Changing a minibinder against a bacterial acyl-CoA thioesterase

The target is a bacterial acyl-CoA thioesterase, with this sequence: MTAELRVTRKGWPVLLQTRVRYAEIDSMAFAYYGHAAAWFEMARTERIRQLGISYADIENQHGLWLPVLELQVKYHLPARYDDLLGLAARIRCEGSRVLRISYQVQRDDEVLYTGQTVHCFLDAASQRPACIPDWFRERLEAHPD

The starting minibinder is: GESFAEKLKKVLKKVVKKQKKKVKKGEKIRTLTIKFPAVDSGEKFTKKDVRMMLRVIKEATREANKIFQ

Predicted structure:
Amino acid sequence: MTAELRVTRKGWPVLLQTRVRYAEIDSMAFAYYGHAAAWFEMARTERIRQLGISYADIENQHGLWLPVLELQVKYHLPARYDDLLGLAARIRCEGSRVLRISYQVQRDDEVLYTGQTVHCFLDAASQRPACIPDWFRERLEAHPD
Amino acid sequence: GESFAEKLKKVLKKVVKKQKKKVKKGEKIRTLTIKFPAVDSGEKFTKKDVRMMLRVIKEATREANKIFQ
Repeated sequence: MTAELRVTRKGWPVLLQTRVRYAEIDSMAFAYYGHAAAWFEMARTERIRQLGISYADIENQHGLWLPVLELQVKYHLPARYDDLLGLAARIRCEGSRVLRISYQVQRDDEVLYTGQTVHCFLDAASQRPACIPDWFRERLEAHPD
Repeated sequence: GESFAEKLKKVLKKVVKKQKKKVKKGEKIRTLTIKFPAVDSGEKFTKKDVRMMLRVIKEATREANKIFQ
């Protein structure tokens, strides 16, 4: 039998690991729920990098922004100073306009946070919502998770 | 005027108030939800609006940390 990398029940690969730092906990004496959105962002940006593009490239090469329109965080266990967290994210297109991104943050076998963000592309020149570009869909399809 | 920007400033207050009500009722609080208002087709998103949305997320998650302790 082989060892299995676990982030969630679905077996999402860990995209990166990060240490919980003093600055992330200093105001709250340590059980720290407040950084889940930042850890979600780290996972999201790393997943997008796996597609061969960065947030900066999305803006500079394609004239698009990808803001967060909704955030949901479910808190299971608090992170503590010096925990090594595994971060995971999966991107799903919903129709022609919406990206839904789901997240897992783990310490060892323990899930600390789960959640989702909802996004749409925003055309920087017109400053209006845009459809998911075909090139983005194609990259997602070429790099399944 | 800038009704979208005014709506964004109110989102933080609404989220924090909702979480505090749940704690006072003794409800188990395990979920933070932030939902920004829809932008009408005649309104534009600015980069300033996007930055404000990020600030709201950061502040709401910090307030959630204080409440969930």

Every structure and binding effect described here is computed, and none is measured.

The first candidate makes the change N65->H in the binder's second helix, and it ranks higher than the start. The asparagine lies against target Y32, Y33 and G34 and hydrogen bonds to the G34 backbone. Histidine keeps both tyrosine contacts and bonds instead to target D26 and the Y33 backbone, so a ring with polar nitrogens seems to suit this partly aromatic patch. This design becomes the reference, the best so far, on which further changes are made.

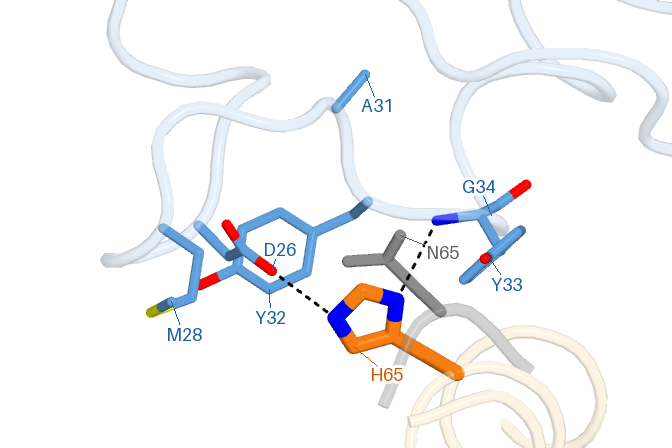
N65->H near target D26, Y32, Y33 and G34, with the old side chain gray, the new one orange and target residues blue. The close-ups each come from a single predicted structure, whose polar contacts are dashed; the text follows the consensus of the predictions, so the two can differ.

Combining I34->M with H65->K ranks far lower. Binder I34, in the strand, pairs its backbone with target L71 and rests its side chain there, while H65 supplies the bonds we just saw. With both replaced by long, flexible residues, the binder cannot be placed reliably, and either change could be responsible.

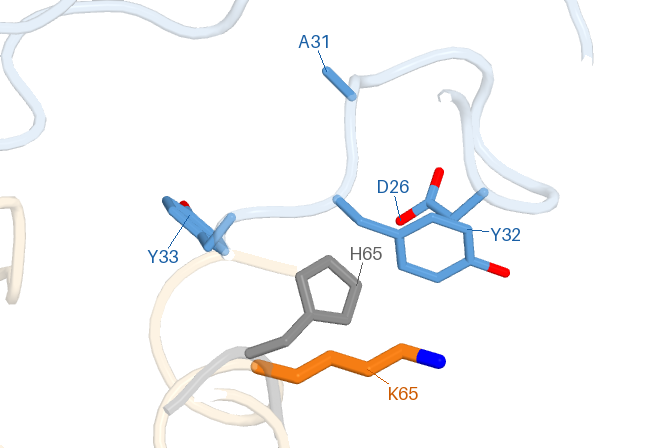
H65->K near target D26, Y32 and Y33, with the candidate laid onto the earlier design's pose.

Next come F45->T in the binder's loop and L54->R in the second helix, and the pair is superior by the score. Threonine preserves phenylalanine's contact with target L122 and its backbone bond to Q127. Neither leucine nor arginine at 54 has a consistent partner here. Elsewhere, binder V39 settles against target L69 and L122, and H65 gains target F30 while losing its backbone bond. Perhaps the smaller residue lets the loop seat better, though the credit cannot be divided. Both changes enter the reference.

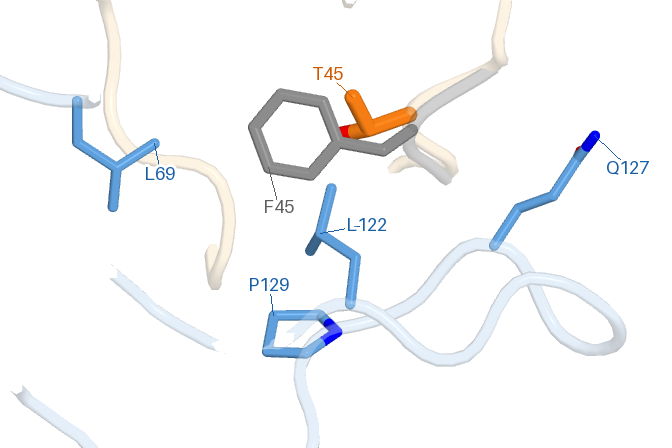
F45->T among target L69, L122, Q127 and P129.

A candidate with I34->L, M53->I, I57->P and H65->E ranks far worse. In the reference, these binder residues meet target L71, L69, V68 and the patch of A29, F30 and Y33, respectively. The candidate has no dependable bound structure. Proline could disrupt the second helix, but that is only one suspect.

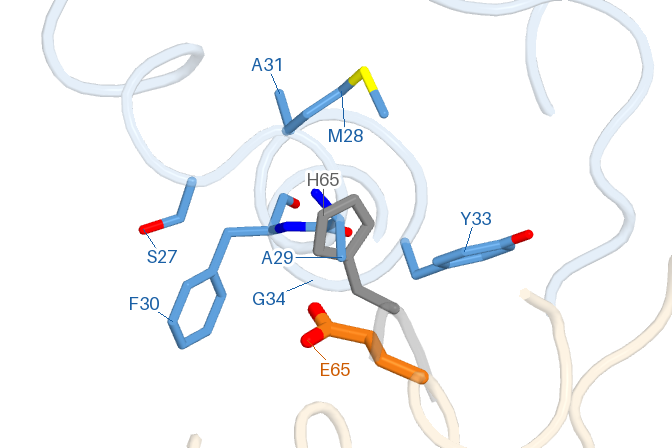
H65->E beside target A29, F30 and Y33.

K58->H, alone in the second helix, ranks lower. The lysine has no lasting partner, whereas histidine touches target A37 and A38 and hydrogen bonds to E41, and binder I57 reaches target L71. These contacts do not explain the result, and they remind us that a busier interface need not be a better one.

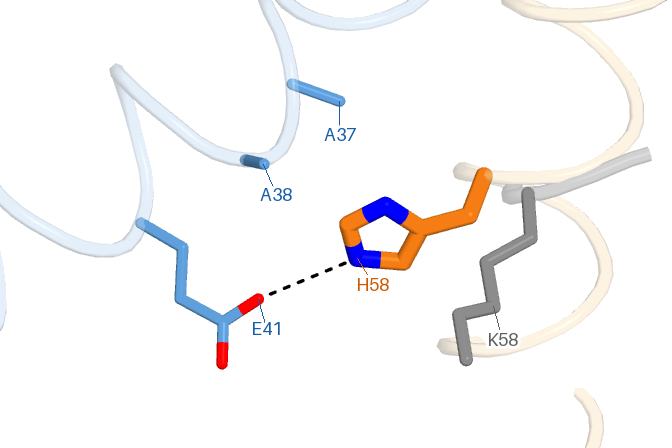
K58->H near target A37, A38 and E41.

Now take K35->R, D40->S, T45->S and K47->R, which together are inferior by the score. On the strand, R35 adds a salt bridge to target E70. In the helix, R47 keeps lysine's bridge to target E59 and its contact with W65. Loop position 40 only grazes the target either way. But S45, lacking threonine's methyl group, loses target L122, binder V39 loses target P129, and binder K44 comes close to the similarly charged target R128. A poorer loop fit may outweigh the new bridge.

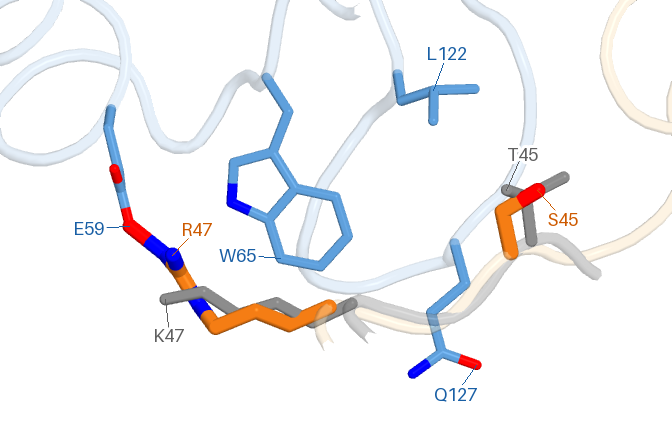
T45->S and K47->R with target E59, W65, L122 and Q127.

With R30->L, L32->F, K44->Y and K47->L, the design ranks far lower. The original residues at 30 and 32 make backbone bonds to target Y75 and V73, K44 lies along target Q127 and R128, and K47 bridges to target E59. Three positive charges give way to greasy or aromatic groups, and no trustworthy pose remains to show which change matters.

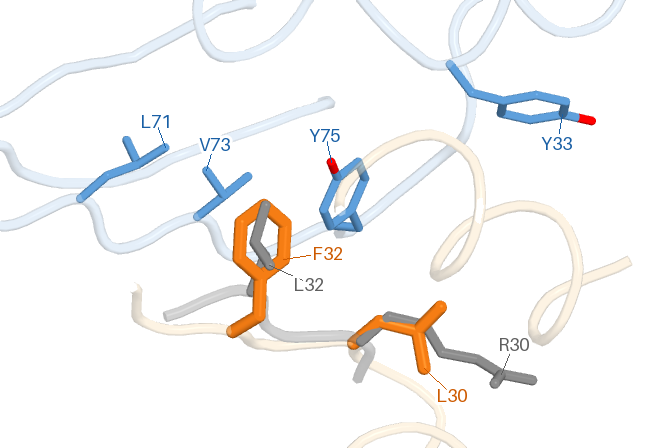
R30->L and L32->F near target Y33, L71, V73 and Y75.

Where the loop enters the second helix, T46->A with K47->P ranks worse. Binder position 46 only brushes the target before and after. Proline still touches target W65 but cannot make the salt bridge to E59, a plausible cost. Binder V39 also loses target L122, and binder K44 again approaches target R128.

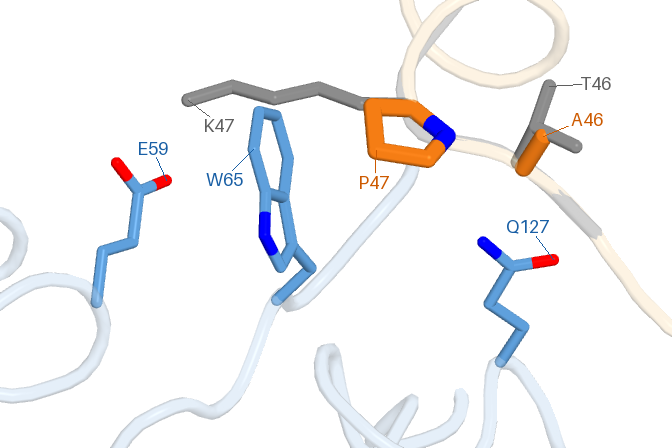
T46->A and K47->P near target E59, W65 and Q127.

The pairing of K35->M and R54->M also ranks lower than the reference. M35 lies against target E70 as lysine does, and position 54 remains without a regular partner. Target P129 trades its contact with binder V39 for one with D40. Removing positive charge near the target's glutamates may hurt, although no salt bridge is seen to break.

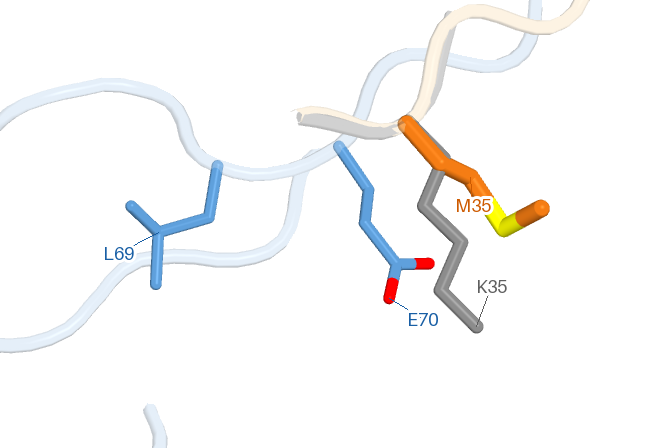
K35->M beside target L69 and E70.

The changes I34->F, F36->V, K47->M and H65->N give a candidate that is far inferior by the score. They alter the strand side chains resting on target L71 and L69, remove the charge facing E59, and replace the ring beside F30 and Y33. The bound arrangement becomes too uncertain to read, so we cannot single out a cause.

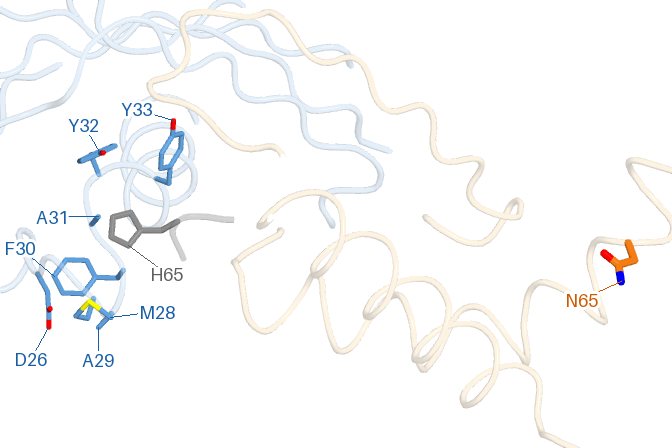
H65->N near target A29, F30 and Y33, with the candidate laid onto the earlier design's pose.

Another candidate brings together R30->K, K35->R, H65->N and F68->M, and it ranks better. K30 retains the backbone bond and contact with target Y75. R35 adds the salt bridge to target E70, this time with the binder's loop sequence left alone. N65 gives up target A29 and F30 but touches Y33 and G34 and bonds to the Y33 backbone. Near the helix end, M68 meets target Y75 where phenylalanine met Y33, and binder L32 joins it, while binder T61 loses target G34. The bridge and the cluster around Y75 are plausible gains, though neither is isolated. All four changes carry forward into the new reference.

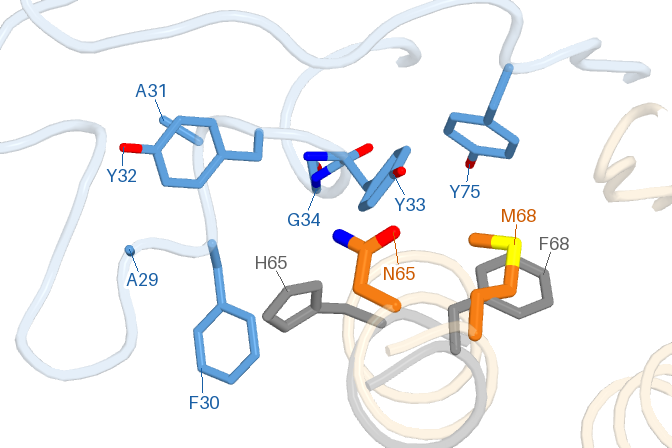
H65->N and F68->M near target F30, Y33, G34 and Y75.

In this setting, N65->H ranks about the same as the reference. Both residues touch target Y33 and bond to its backbone. Histidine swaps target G34 for Y32, and binder T61 picks up G34. The earlier bond to target D26 is absent, which may be why histidine's advantage does not return. Asparagine stays.

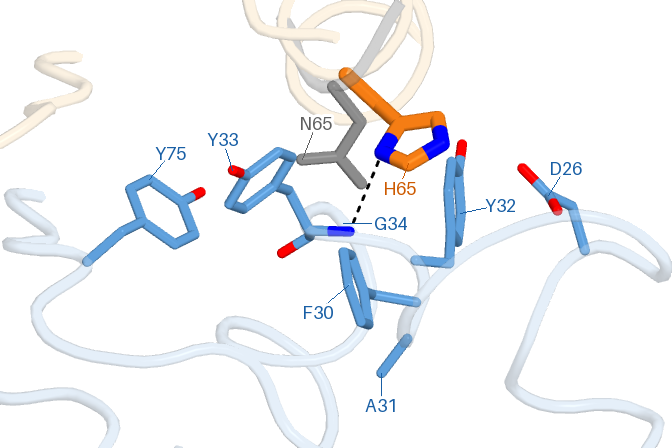
N65->H near target D26, Y32, Y33 and G34.

Two conservative changes, I34->L and V39->I, rank far worse. L34 keeps the backbone pairing with target L71 but loses the side-chain contact. In the loop, I39 keeps target L69 and P129 but loses L122. Binder K30 also loses its close fit against target Y75, while T61 gains a bond to the target's G34 backbone. Shape seems to matter here beyond simple hydrophobicity.

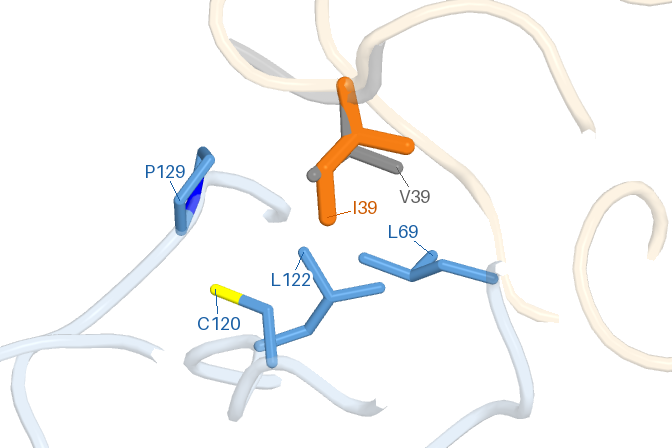
V39->I among target L69, C120, L122 and P129.

Making K30->A, R35->K, K44->E and N65->R leaves the design far lower in the ranking. A30 holds only the backbone bond to target Y75, and K35 loses the bridge to E70. E44 still touches target Q127, but R65 exchanges target Y33 and G34 for Y32 and forfeits its hydrogen bond. Binder M68 leaves target Y75 too. These losses probably add up, despite a new contact between binder M53 and target L69.

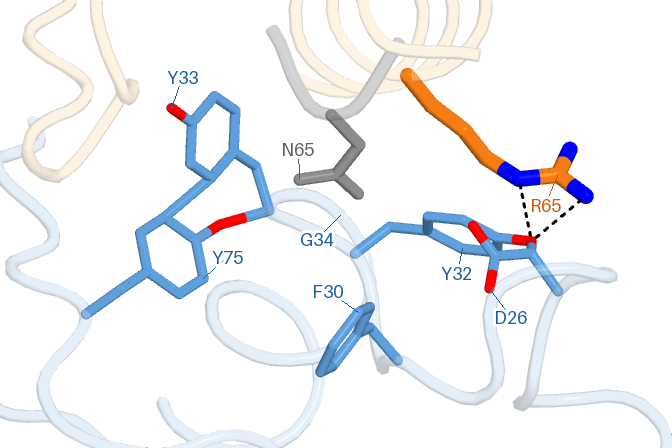
N65->R near target Y32, Y33 and G34.

K58->H together with N65->H is inferior by the score. H58 again reaches target A37, A38 and E41, but H65 now has no persistent contact, and binder L32 loses target Y75. Binder T33 and I57 gain target Q72 and L71. Since N65->H alone is neutral and K58->H has already ranked lower alone, position 58 is the likelier cause.

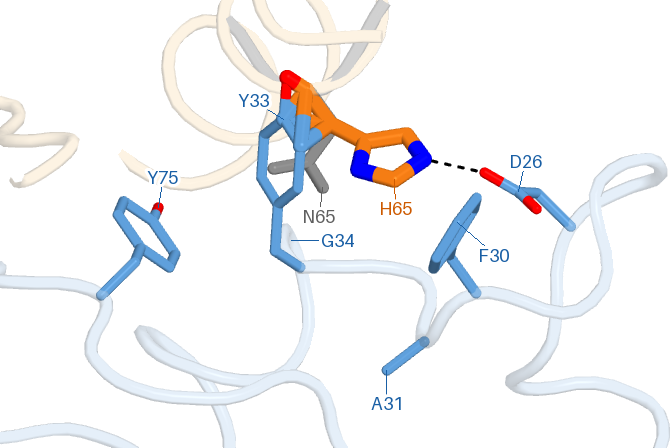
N65->H near target F30, Y33 and G34.

The candidate carrying K20->R and I34->L ranks far lower. Position 20, in the binder's first helix, stays clear of the target with either residue. L34 once more keeps its backbone bond while losing the side-chain fit against target L71, and binder V39 loses target P129. This points toward position 34, where isoleucine's branch close to the backbone may both favor the strand and fill the space beside L71.

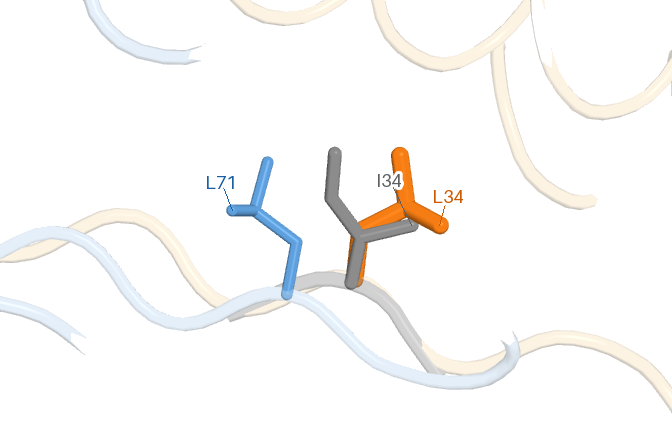
I34->L beside target L71.

M68->W, on its own, ranks worse. Methionine touches target Y75, and tryptophan reaches both Y75 and Y33, with binder K30 and T61 gaining target Y33 and G34. The contacts offer no clear explanation, although the large, rigid ring may be harder to accommodate.

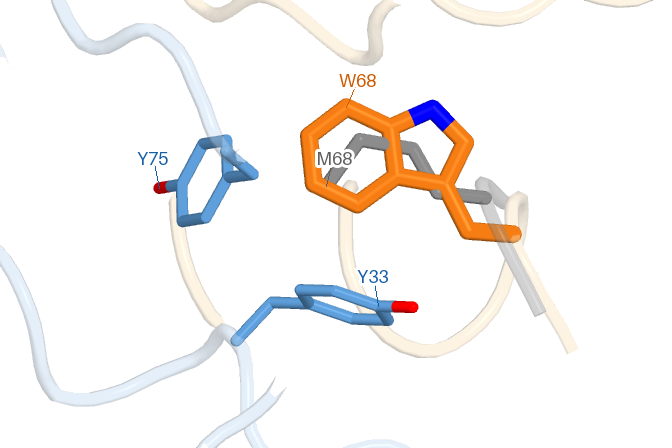
M68->W with target Y33 and Y75.

The best design overall therefore carries R30->K, K35->R, F45->T, L54->R and F68->M, with position 65 back at asparagine. It ranks far higher than the start, and its interface is predicted with confidence. Its sequence is: GESFAEKLKKVLKKVVKKQKKKVKKGEKIKTLTIRFPAVDSGEKTTKKDVRMMRRVIKEATREANKIMQ

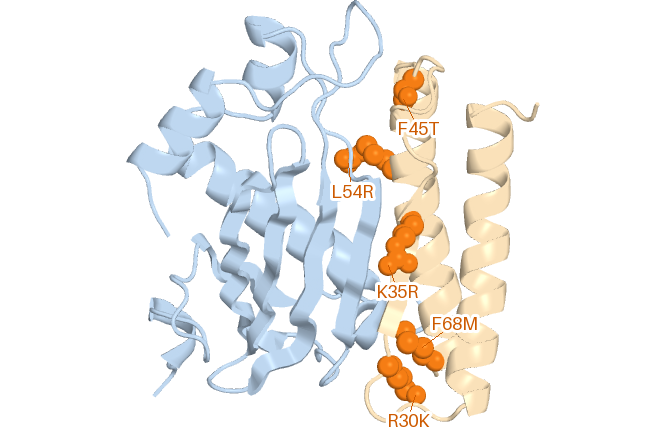
The whole final complex, with the target pale blue, the binder pale orange and side chains that differ from the start as orange spheres.

So what does this target want? The predictions favor a binder that pairs with the target's exposed strand, through backbone bonds from binder 30, 32, 34 and 36 to target Y75, V73, L71 and L69. Along it, they favor isoleucine at 34 against target L71, phenylalanine at 36 against L69, and arginine at 35 facing E70. In the binder's loop, compact V39 and T45 fit against target L122, with V39 also covering L69 and P129 and T45 bonding to the Q127 backbone.

In the second helix, the favored design has positive charges facing glutamates: binder K47 with target E59 and, in the final model though not earlier ones, R54 with E41. Hydrophobic V50 covers target W65 and P67, and I57 covers V68. Position 65 suits asparagine or histidine, either able to bond to the target's Y33 backbone, and flexible M68 joins K30 and L32 around target Y75.

The predictions argue against histidine at 58 and tryptophan at 68. They also discourage replacing I34, since every candidate that does so ranks far lower, though always alongside other changes. With the same caution, they favor keeping the charge at 47, leaving V39 and T45 as they are, and avoiding long charged side chains at 65.